# Shaping a nanobody against a GntR-type helix-turn-helix protein

An arginine stood out from a helix at the centre of this site, with acidic side chains nearby and a run of methionine, proline and isoleucine in a neighbouring loop. The site belonged to an HTH gntR-type domain-containing protein, and the binder was a nanobody.

Target sequence: MSSAGQPGRSAMPIPMSSRQIADDLTARIRSSEYPPGSKLPSLRELADLYSVSVSTIQRALELTRDRGLTVGRAGAGVYVAEA

Starting nanobody: QVQLQESGGGLVQAGGSLRLSCAASGHTDDIFIMGWFRQAPGKEREFVGAITFLSGSTSYADSVKDRFTISRDNAKNTVYLEMNNLKPEDTAVYYCAARVFRRSGGGIFESKDYWGQGTQVTVSS

All structures and binding outcomes here were computed, not measured. Numbering runs sequentially along each chain, without an antibody scheme. Every swap was made in the nanobody and compared with the running best, initially the starting sequence.

## Contacts across the three CDRs

The first design, p.Ile33Phe, replaced a CDR1 isoleucine that lay against the target's Ile14. It was a poorer predicted binder. The ring reached the target's Met12 as well as Ile14, but the nanobody shifted, trading contacts elsewhere. The larger side chain may have been awkward to accommodate.

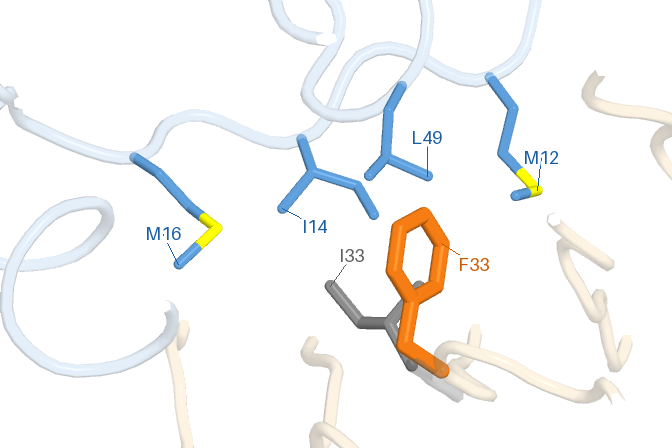
The p.Ile33Phe swap near Met12, Ile14 and Met16, with the old side chain gray, the new one orange and target residues blue. These views use one predicted model apiece and draw its polar contacts as dashes; only those that persist from model to model count as bonds in the text.

In CDR3, p.Ser111Ala removed a hydroxyl from a residue that grazed the target's Asp48 and Leu49. The prediction hardly moved. Alanine still brushed Leu49, and the nanobody's Phe109 gained packing while its Arg103 lost a salt bridge to the target's Glu33, changes that perhaps cancelled.

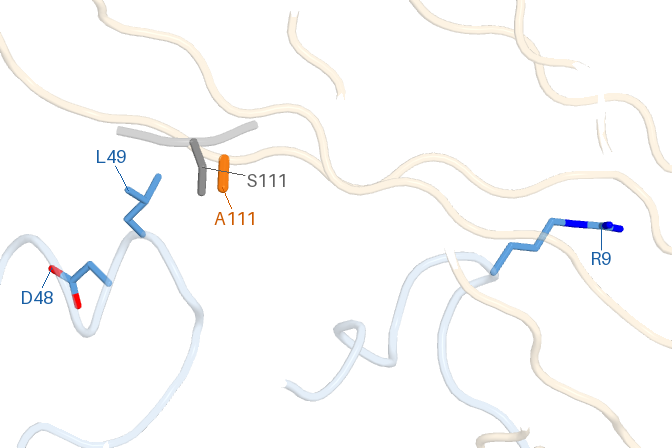
The p.Ser111Ala swap beside the target's Asp48 and Leu49.

Also in CDR3, p.Phe101Asn replaced a ring resting on the target's Arg28, the central arginine, and Leu49. The modelled interaction stayed about as strong. Asparagine kept only the Leu49 contact, but a shift brought the nanobody's Phe32 against both residues, possibly compensating.

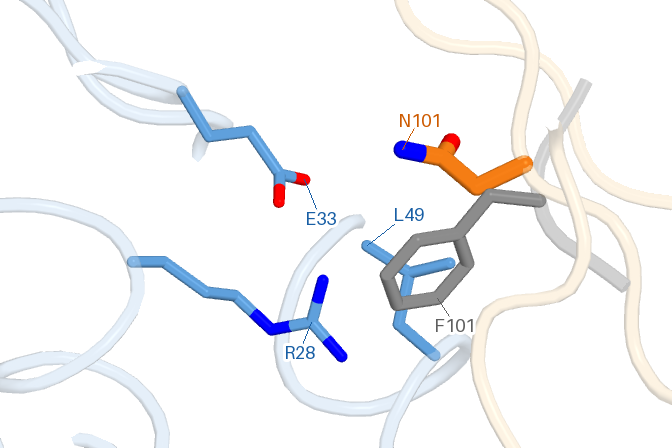
The p.Phe101Asn swap with the target's Arg28, Glu33 and Leu49.

The CDR2 swap p.Ser57Gln lengthened a residue that sat against the target's Gln20. This design came out roughly level in the prediction. As the pose shifted, glutamine skimmed the target's Met16, Gln20, Asp23 and Asp24, apparently without finding a firm partner.

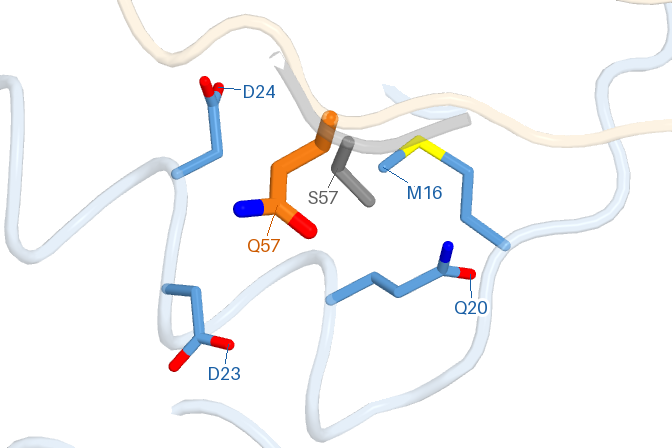
The p.Ser57Gln swap among the target's Met16, Gln20, Asp23 and Asp24.

The pair p.Ile33Lys/p.Thr58Val altered both the CDR1 contact with the target's Ile14 and a CDR2 threonine that just reached its Gln20. The design was expected to be a weaker binder, and it could not be placed reliably on the target. A charge beside the nonpolar loop was a plausible cause, but the two effects could not be separated. The starting sequence remained the running best.

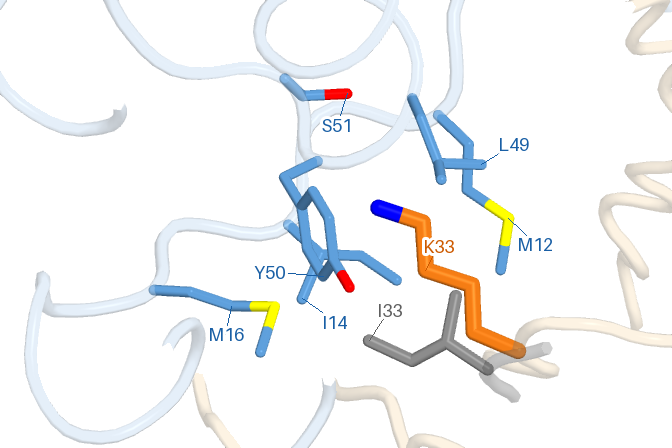
The p.Ile33Lys swap near the target's Met12, Ile14 and Met16.

## CDR2 and the surface facing it

With p.Leu54Arg, a charged side chain replaced a leucine lying on the target's Ala27 and Arg28. The design came out ahead in the prediction and became the running best. Arginine touched the target's Arg28 and Glu33 only lightly, while a shift let the nanobody's Phe32 pack on Arg28 and Leu49 and form a backbone hydrogen bond to Arg28. Similar shifts had brought no benefit earlier, so attraction to Glu33 may have mattered.

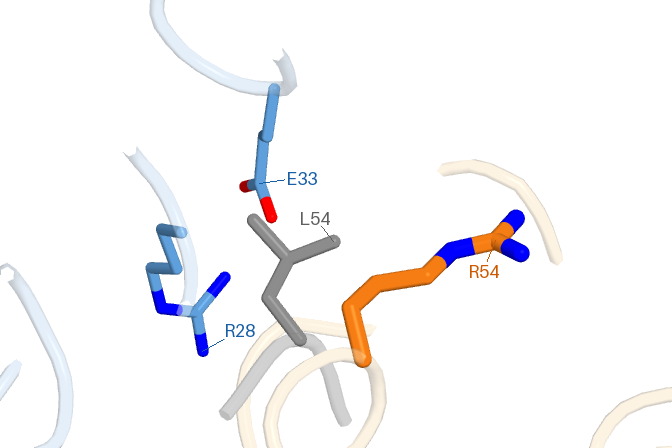
The p.Leu54Arg swap near the target's Arg28 and Glu33, with the old binder laid onto the new pose.

Next, p.Arg54Met exchanged that arginine, with its light contacts to the target's Arg28 and Glu33, for a flexible, neutral chain. The modelled interaction got weaker. Methionine packed against Arg28 but no longer reached Glu33, suggesting that charge was worth more here than packing.

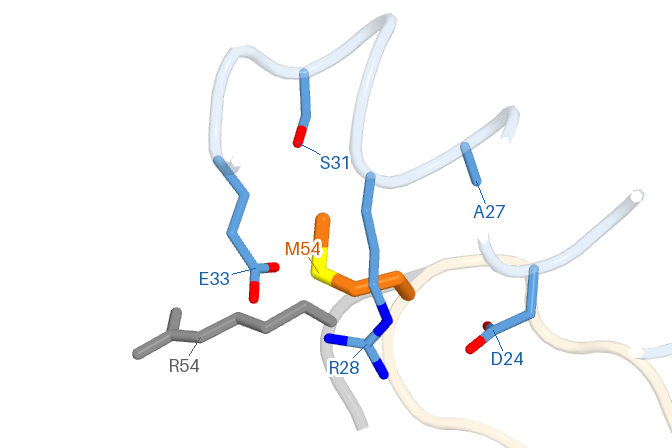
The p.Arg54Met swap with the target's Ala27, Arg28 and Glu33.

Further along CDR2, p.Ser59Gly removed a side chain that hydrogen-bonded to the backbone of the target's Pro15. The result was a much poorer predicted binder. Glycine scarcely met Pro15, the pose moved, and the nanobody's Arg99 and Trp115 lost a hydrogen bond and packing, respectively, with the target's Met12. The serine probably helped hold this loop in register.

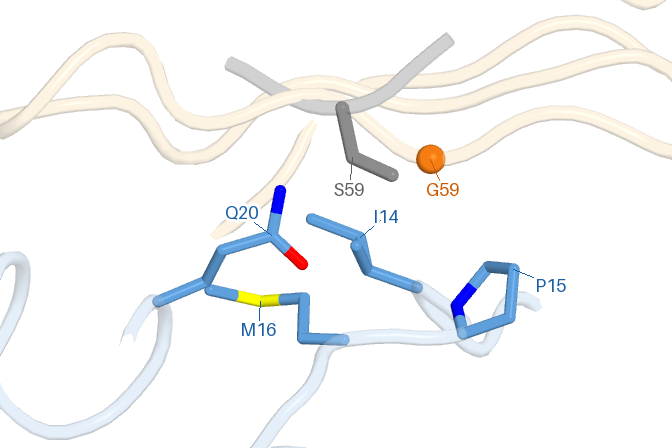
The p.Ser59Gly swap beside the target's Ile14, Pro15 and Met16.

The swap p.Thr52Lys replaced a CDR2 threonine that both touched and hydrogen-bonded to the target's Asp24. It fell far behind in the prediction, with no dependable binding arrangement. Although lysine can pair with aspartate, it may have been too long for this spot, or repelled by the target's Arg28.

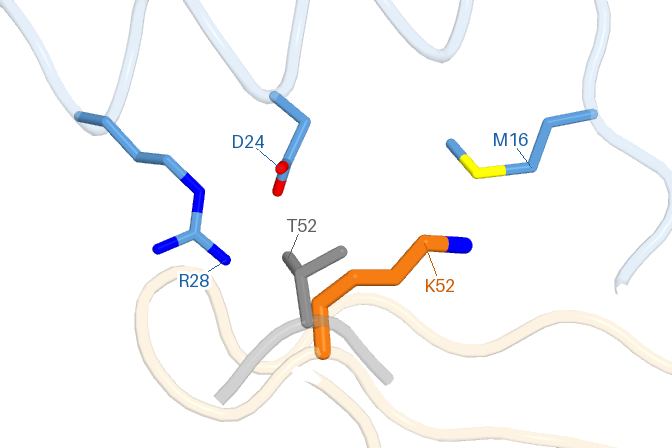
The p.Thr52Lys swap near the target's Met16, Asp24 and Arg28.

## CDR1 and its CDR2 and CDR3 neighbours

Back in CDR1, p.Ile33Tyr put a phenol where isoleucine met the target's Ile14. This design was expected to be a far weaker binder. Tyrosine packed on the target's Met12 and Ile14 and hydrogen-bonded to the Leu49 backbone, while the nanobody's Phe109 lost Leu49. The added contacts did not explain the drop, though the earlier phenylalanine also suggested that rings fitted poorly here.

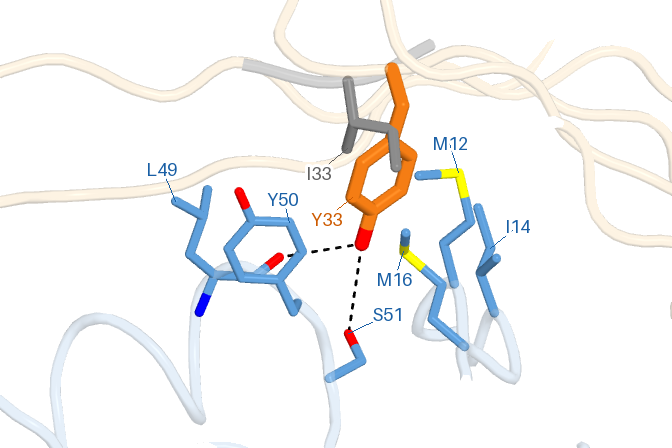
The p.Ile33Tyr swap with the target's Met12, Ile14 and Leu49.

The pair p.Phe32Lys/p.Arg99Ile changed two well-connected residues. Phe32 in CDR1 had contacted the target's Arg28, Leu49 and Tyr50. Arg99 in CDR3 had packed on the target's Met12 and Leu49 and hydrogen-bonded to their backbones and to Ser51. The modelled interaction became much weaker, and no trustworthy pose emerged. Lysine near Arg28, the loss of those hydrogen bonds, or both could have been responsible.

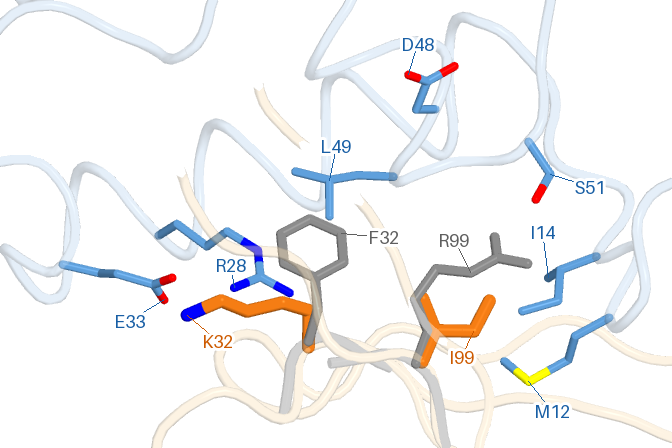
The p.Phe32Lys/p.Arg99Ile variant laid onto the earlier pose, near the target's Met12, Arg28, Leu49 and Ser51.

On its own, p.Ile33Lys again replaced the partner of the target's Ile14. It was a far poorer predicted binder and had no convincing placement. Lysine alone thus sufficed to disrupt this running best, probably by bringing charge into a nonpolar contact.

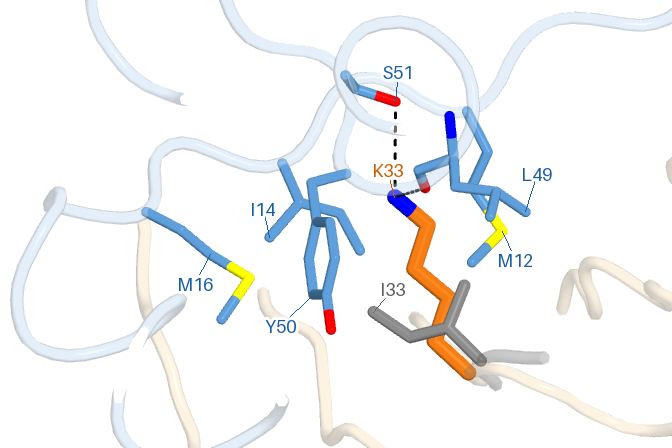
The single p.Ile33Lys swap near the target's Ile14, Met16 and Tyr50.

In CDR2, p.Arg54Trp substituted a large ring for the arginine that brushed the target's Arg28 and Glu33. The design came out behind in the prediction. Tryptophan made only a glancing contact with Glu33, so bulk seemed no substitute for positive charge.

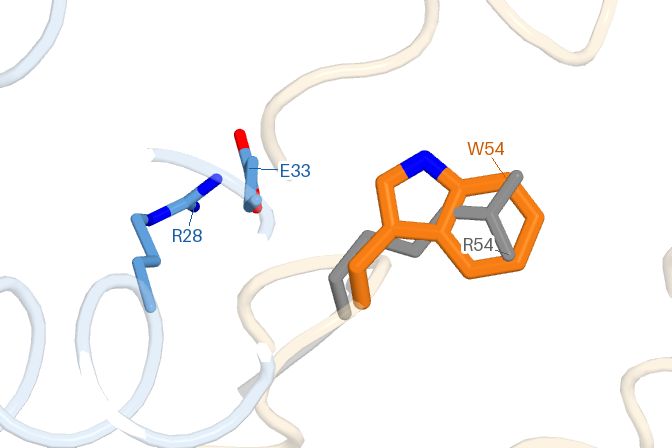
The p.Arg54Trp swap beside the target's Arg28 and Glu33.

The pair p.Arg54Leu/p.Arg99Gln removed both that arginine and the one bonded to the target's Met12, Leu49 and Ser51. A much weaker binder was expected from this combination. Leucine returned to the target's Ala27 and Arg28, while glutamine only grazed Ile14 and Leu49 in a shifted pose. Leucine had already been the poorer choice at 54, and the lost hydrogen bonds at 99 probably added to the cost.

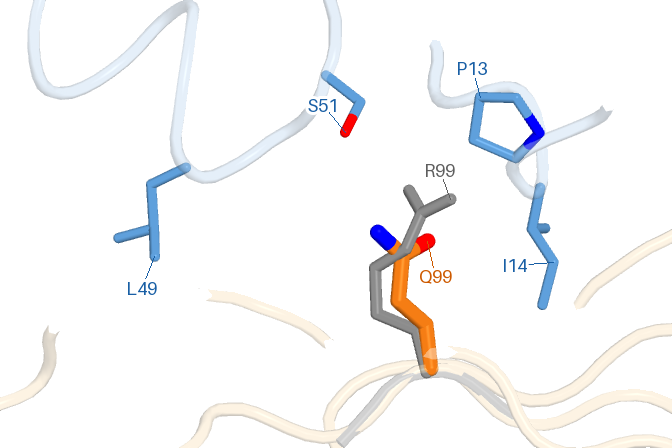
The p.Arg99Gln swap near the target's Ile14, Leu49 and Ser51, with the old binder laid onto the new pose.

The CDR1 swap p.Phe32Leu shrank the residue that packed on the target's Arg28, Leu49 and Tyr50 and made a backbone hydrogen bond to Arg28. The modelled interaction got far stronger, and this design became the running best. In a shifted pose, leucine settled against the target's Met16, Asp24 and Tyr50. The nanobody's Ile33 gained Met16, and its Asp30 formed a salt bridge with Arg28, though close to the like-charged Glu33. The smaller side chain apparently allowed a better fit, outweighing losses that included the hydrogen bond from the nanobody's Thr52 to Asp24.

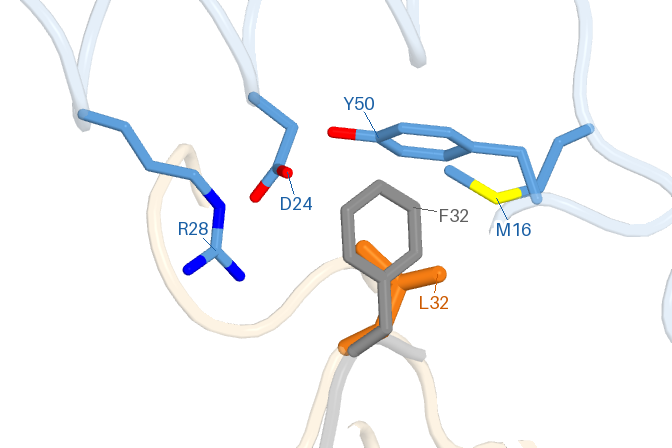
The p.Phe32Leu swap among the target's Met16, Asp24, Arg28 and Tyr50, with the old binder laid onto the new pose.

## CDR2 along the helix

The pair p.Ser55Ala/p.Thr58Ala trimmed two residues in faint contact with the target's Asp23 and Gln20, respectively. The design was a better predicted binder and was kept. Ala55 packed against Asp23, Ala58 still only skimmed Gln20, and the nanobody's Ser57 gained a hydrogen bond to Asp23. CDR2 may have sat closer to the helix, but neither swap could be credited alone.

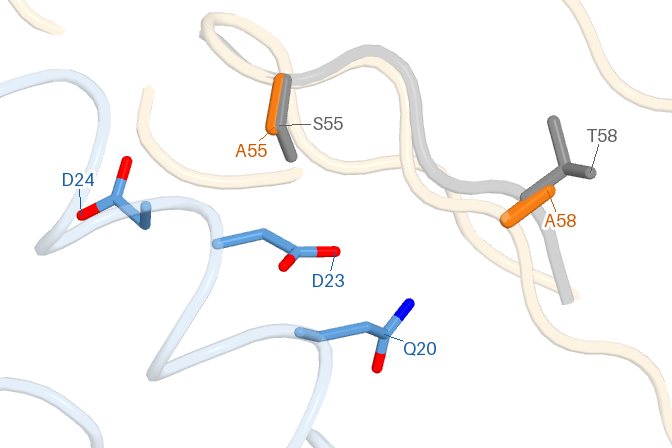
The p.Ser55Ala/p.Thr58Ala swaps near the target's Gln20, Asp23 and Asp24.

## What the target favored

The best design overall carried p.Phe32Leu/p.Leu54Arg/p.Ser55Ala/p.Thr58Ala. It came out far ahead of the start in the prediction, with a confidently modelled interface.

Final nanobody: QVQLQESGGGLVQAGGSLRLSCAASGHTDDILIMGWFRQAPGKEREFVGAITFRAGSASYADSVKDRFTISRDNAKNTVYLEMNNLKPEDTAVYYCAARVFRRSGGGIFESKDYWGQGTQVTVSS

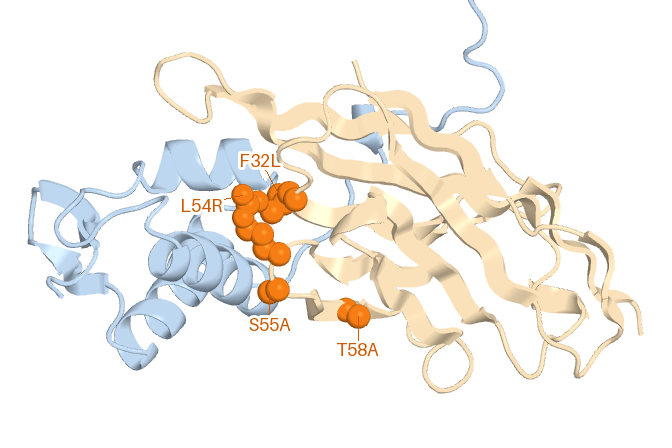
The whole final complex, with the target pale blue, the binder pale orange and side chains that differ from the start as orange spheres.

The predictions favored medium-sized aliphatic side chains at nanobody positions 32 and 33, covering the target's Ile14, Met16 and Tyr50, with framework Phe37 and Phe47 against the same nonpolar loop. They favored arginine at 54, which ended in a salt bridge with the target's Glu33 despite lying near Arg28, itself paired with the nanobody's Asp30.

Along the target's Gln20 and Asp23, they favored compact CDR2 residues: threonine at 52, alanines together at 55 and 58, and a hydrogen-bonding serine at 59. Arg99, which ended up bonded to the backbones of the target's Ile14 and Tyr50, appeared worth keeping, although it was never changed alone. Positions 57, 101 and 111 each tolerated one swap in the starting design. The predictions disfavored rings or lysine at 33, lysine at 52, glycine at 59, and the neutral residues tried at 54.